A nanobody against the substrate-binding protein of a LysR family regulator

Our starting design was a nanobody of 126 residues, modelled against a LysR family transcriptional regulator substrate-binding protein from Coprococcus comes. Every structure and binding effect here came from calculation, and none from experiment.

The target sequence: MHLPALSAVPFILLSEDHDLGKISRKICDTAAFHPNIRCICTSSNTAFSLARRGMGIAFLPEIYARTTSFPDIHFFTPDHFHDTRDICAVYRKNIYHHAQFQALLALLREIVPAIYRAA

The starting nanobody, numbered sequentially along its chain like the target: QVQLVESGGGPVEAGGSLRLSCAASGRTSRLFRMAWFRQAPGKEREFLSVLLWRAGVASIADSVKGRFTMSRDPAKITVYLQMNGLKPEDTAVYYCAAPDKTKPPGRPRPENFYDWGQGTQVTVSS

The nanobody lay across two target helices and the neighbouring loops. Its CDR2 residues Trp53, Arg54 and Ala55 hydrogen-bonded through their backbone to the target's Glu110, while Phe32 in CDR1 rested on the target's Thr30, Ile111 and Ala114. From CDR3, Arg107 formed a salt bridge with the target's Asp29, and framework residues reached the target's N-terminus. Each step made a replacement in the current lead, the best design up to that point.

We began with S59Y in CDR2, and predicted binding was far weaker. The binder's Ser59 had touched the target's Met1 and Ala32 and hydrogen-bonded to the backbone of Ala31. With tyrosine, no reliable bound arrangement emerged. Its hydroxyl sits at the end of a large ring and probably could not stand in for that of serine.

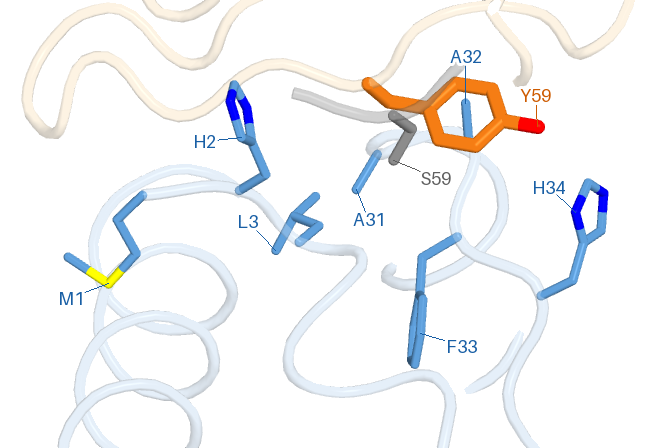
S59Y near the target's Met1, Ala31 and Ala32, with the old side chain gray, the new one orange and target residues blue. In every panel, a dashed line is a polar contact in that particular model; the description keeps to bonds found in a majority of the models.

Next came L52A, also in CDR2, which scored far below the current lead. Leu52 had rested against the target's Ala106 and Ile111, and the alanine variant could not be placed with confidence. A methyl group presumably left too much of that nonpolar surface uncovered.

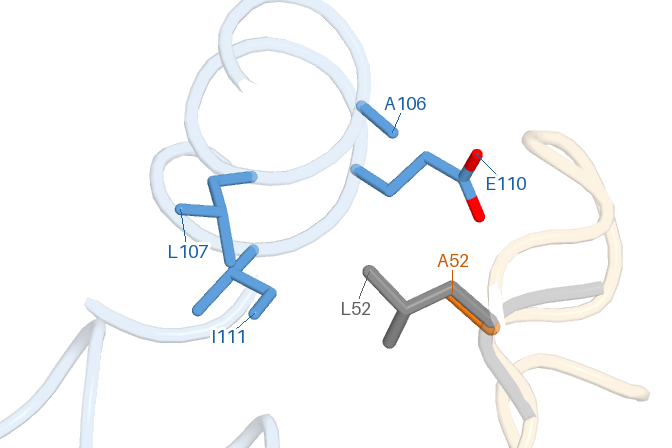
L52A laid onto the earlier design's pose, beside the target's Ala106 and Ile111.

In CDR3, G106N was predicted to bind much worse. The binder's Gly106 had only grazed the target's Asp29 and Thr30, and asparagine gave no dependable complex. So light a contact explains little, but glycine can adopt backbone angles that other residues resist, and this proline-rich loop may need them.

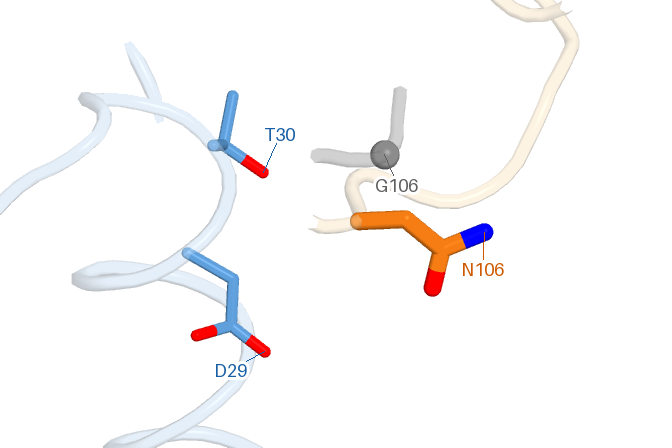
G106N laid onto the earlier design's pose, near the target's Asp29 and Thr30.

With G106R, the modelled interaction again became far weaker. Arginine might in principle have paired with the target's Asp29, but no convincing binding mode appeared. Any such attraction apparently could not make up for losing glycine's small size or flexibility.

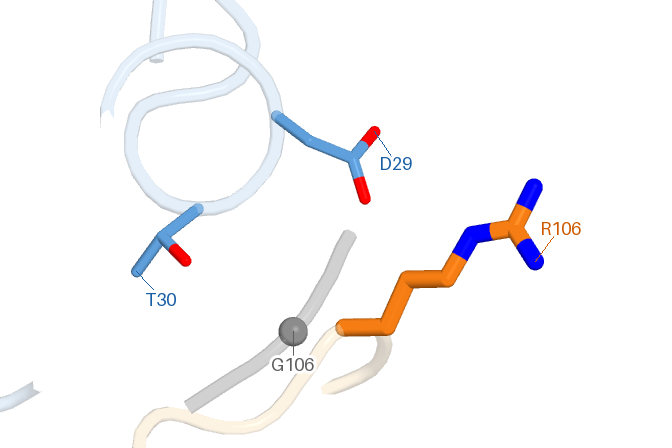
G106R with the target's Asp29 and Thr30.

The replacement S59L was expected to reduce affinity greatly. Leucine has no hydroxyl to continue serine's hydrogen bond to the target's Ala31, and it needs more room. Either could have mattered, since the placement of this variant stayed uncertain.

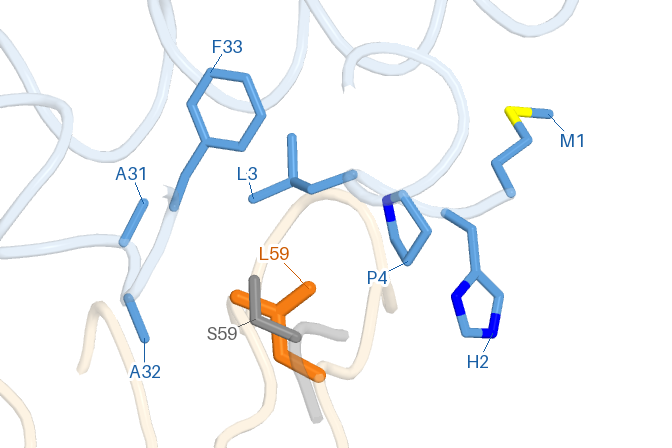
S59L among the target's Met1, Leu3, Ala31 and Ala32.

Back in CDR3, P108R scored well below the current lead. The binder's Pro108 had leaned on the target's Ala32, whereas arginine yielded no trustworthy complex. A long, charged chain is a poor partner for a methyl group, and removing the proline may also have loosened the loop.

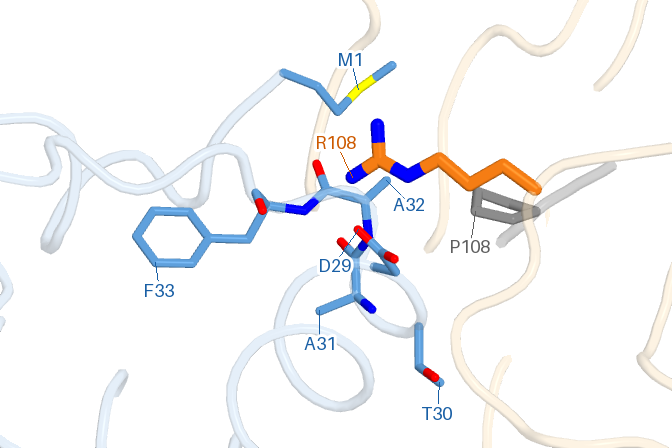
P108R laid onto the earlier design's pose, near the target's Ala32 and Phe33.

Predicted binding was much weaker with L52E. This put a carboxylate where leucine had met the target's Ala106 and Ile111, and the model found no secure fit. Burying a charge is costly, and the target's nearby Glu110 may have repelled it as well.

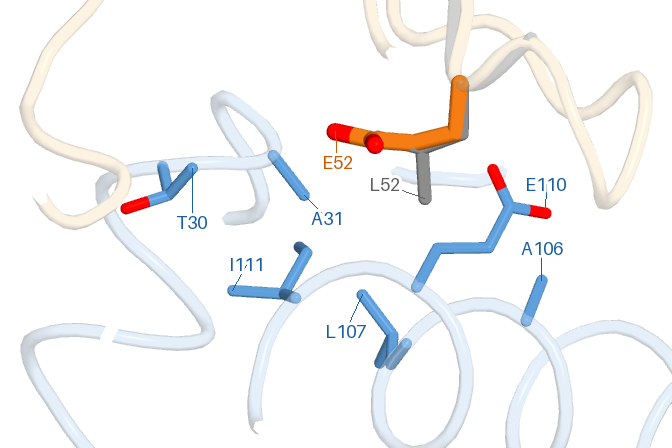
L52E laid onto the earlier design's pose, facing the target's Ala106, Glu110 and Ile111.

The step to S59A was predicted to bind worse, though by less than the bulkier replacements there. Alanine still touched the target's Ala32, but the hydrogen bond to Ala31 and the contact with Met1 were gone. Since alanine is essentially serine without its hydroxyl, this suggested that the hydroxyl helps and that extra bulk carries a further penalty.

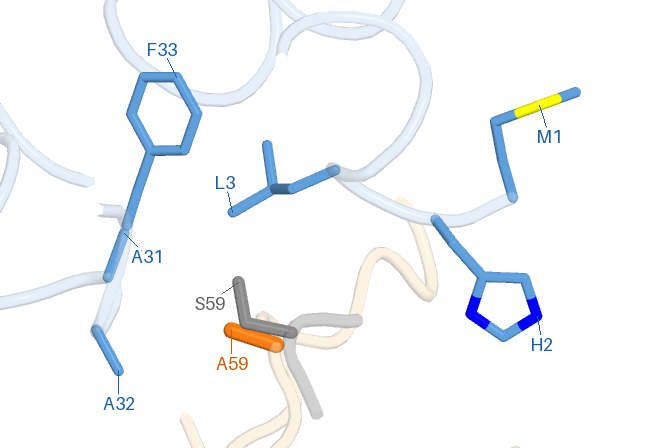
S59A beside the target's Met1, Ala31 and Ala32.

For G106L, the modelled interaction was far weaker, with no well-defined position on the target. Polar, charged and nonpolar side chains had now all fared poorly in place of the binder's Gly106. That pointed to a limit on space or backbone shape close to the target's Asp29 and Thr30.

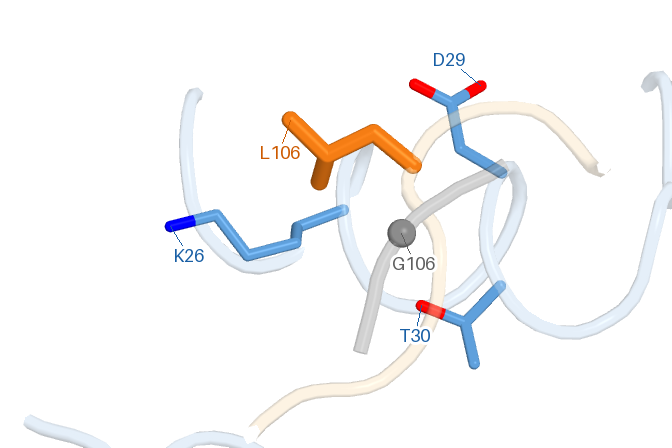
G106L laid onto the earlier design's pose, near the target's Lys26, Asp29 and Thr30.

We then came to A55S in CDR2, and predicted binding was stronger. Ala55 had hydrogen-bonded to the target's Glu110 through its backbone alone. Serine kept that bond and added one from its side chain, a likely source of the gain, since a hydroxyl is a good donor to a carboxylate. Elsewhere, the binder's Pro105 lost contact with the target's Thr30. This variant became the current lead, and Ser55 was carried forward.

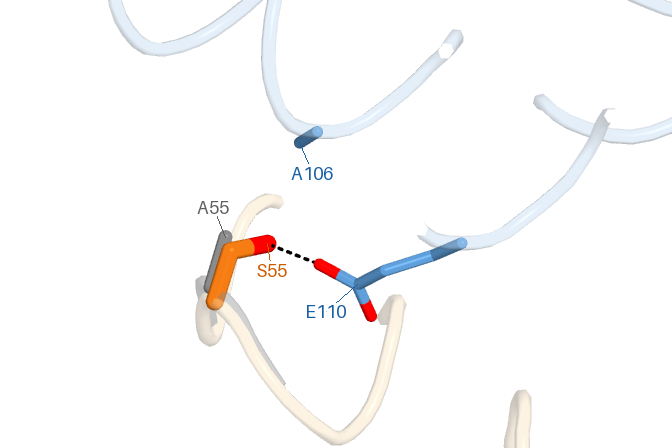
A55S with the target's Ala106 and Glu110.

At the same position, S55L scored far below the new lead. Leucine kept the backbone bond to the target's Glu110 and lay against Leu105, Ala106 and Glu110, but gave up the side-chain hydrogen bond. The binder's Val57 and Ala58 gained contacts with the target's N-terminus, while its Leu52 lost touch with Glu110. The added packing seemed a poor trade for a small polar partner to that carboxylate, so serine stayed.

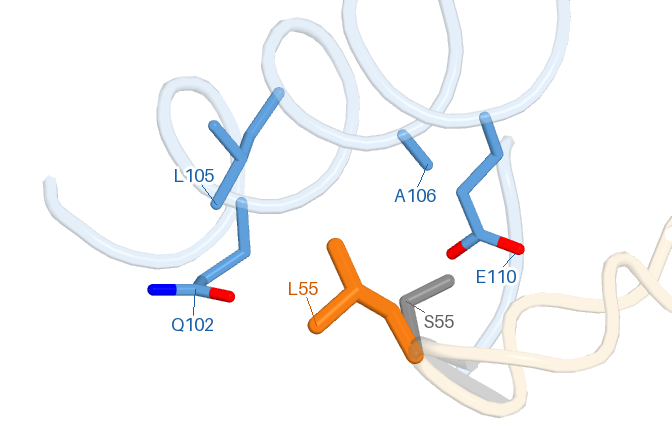
S55L against the target's Leu105, Ala106 and Glu110.

S59Y returned, now alongside Ser55, and was again expected to reduce affinity sharply. This time the complex could be inspected. Tyrosine still touched the target's Ala32 but lacked serine's hydrogen bond to the Ala31 backbone, the same loss seen with alanine.

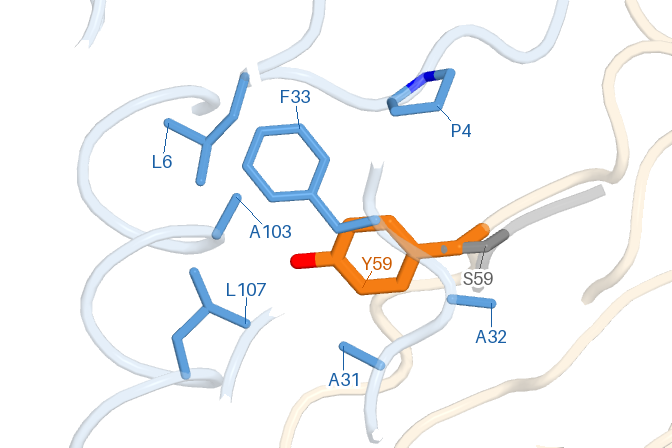
S59Y in the Ser55 design, near the target's Ala31, Ala32 and Phe33.

With V50W in CDR2, the nanobody was predicted to bind far worse. Val50 had just brushed the target's Thr30, Ala31 and Ala32, and tryptophan left the docking unresolved. There was probably too little room for its large ring system.

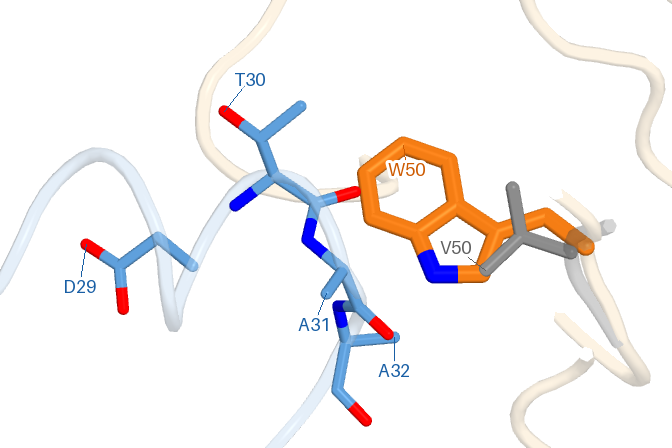
V50W laid onto the earlier design's pose, by the target's Thr30, Ala31 and Ala32.

The modelled interaction also became much weaker with L52D. In the current lead, Leu52 contacted the target's Ala106, Glu110 and Ile111, while aspartate produced no credible complex. Like glutamate, it likely sacrificed nonpolar contact and brought a negative charge close to Glu110.

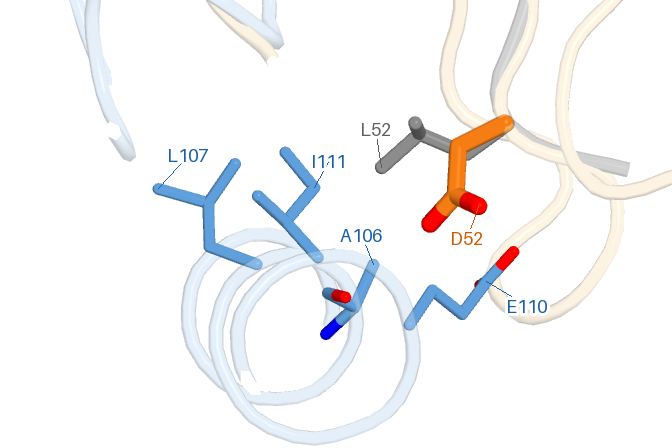
L52D laid onto the earlier design's pose, near the target's Ala106, Glu110 and Ile111.

The replacement L52F was expected to enhance affinity. Phenylalanine kept leucine's contact with the target's Ile111 and exchanged Ala106 and Glu110 for Thr30, Ala31 and Leu107. Its ring thus spanned both helices, plausibly filling the largely nonpolar space between them more completely. The binder's Val57 also shifted from the target's Ala106 to Ala103 and Leu107, and its Ala58 gained a backbone hydrogen bond with the target's Met1. This variant became the current lead.

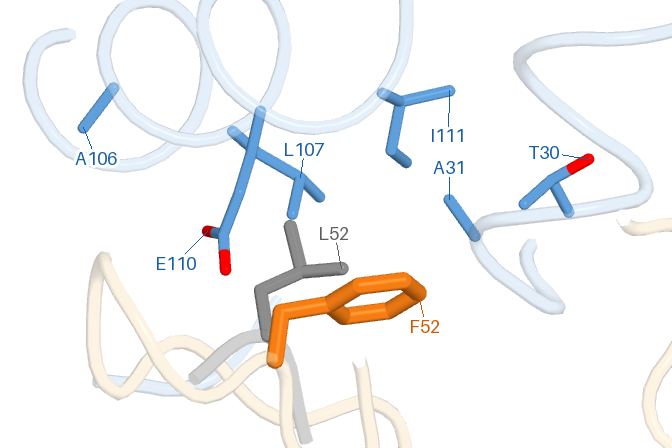
L52F among the target's Thr30, Ala31, Leu107 and Ile111.

The best design overall therefore carried A55S and L52F. Its predicted binding was far stronger than that of the start, although confidence in the modelled interface was only moderate.

The final sequence: QVQLVESGGGPVEAGGSLRLSCAASGRTSRLFRMAWFRQAPGKEREFLSVLFWRSGVASIADSVKGRFTMSRDPAKITVYLQMNGLKPEDTAVYYCAAPDKTKPPGRPRPENFYDWGQGTQVTVSS

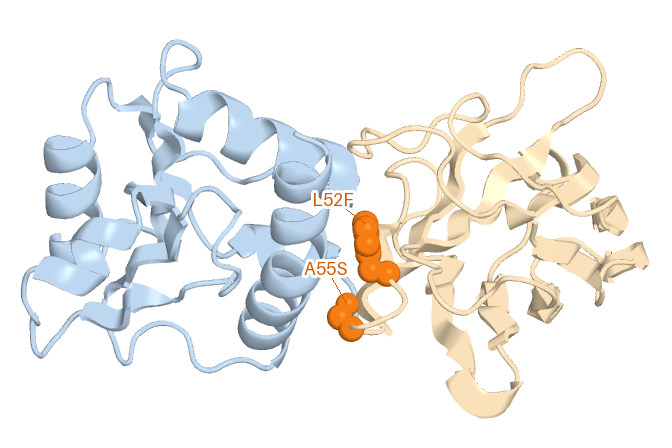
The whole final complex, with the target pale blue, the binder pale orange and the side chains that differ from the start as orange spheres.

So what does this target want? The predictions favor a large nonpolar side chain at binder position 52, best of all phenylalanine among those tried, reaching the target's Leu107 and Ile111. They favor serine at 55, adding its hydroxyl to the CDR2 backbone bonds with the target's Glu110, and serine at 59, bonding to the backbone of the target's Ala31. The binder's Phe32 packing and its Arg107 salt bridge to the target's Asp29 persisted in the final model, though neither was tested by replacement.

The predictions also favor keeping the binder's Val50, Gly106 and Pro108, where light contact did not mean freedom to grow. They argue against small or acidic residues at 52, leucine at 55, and bulk or loss of the hydroxyl at 59.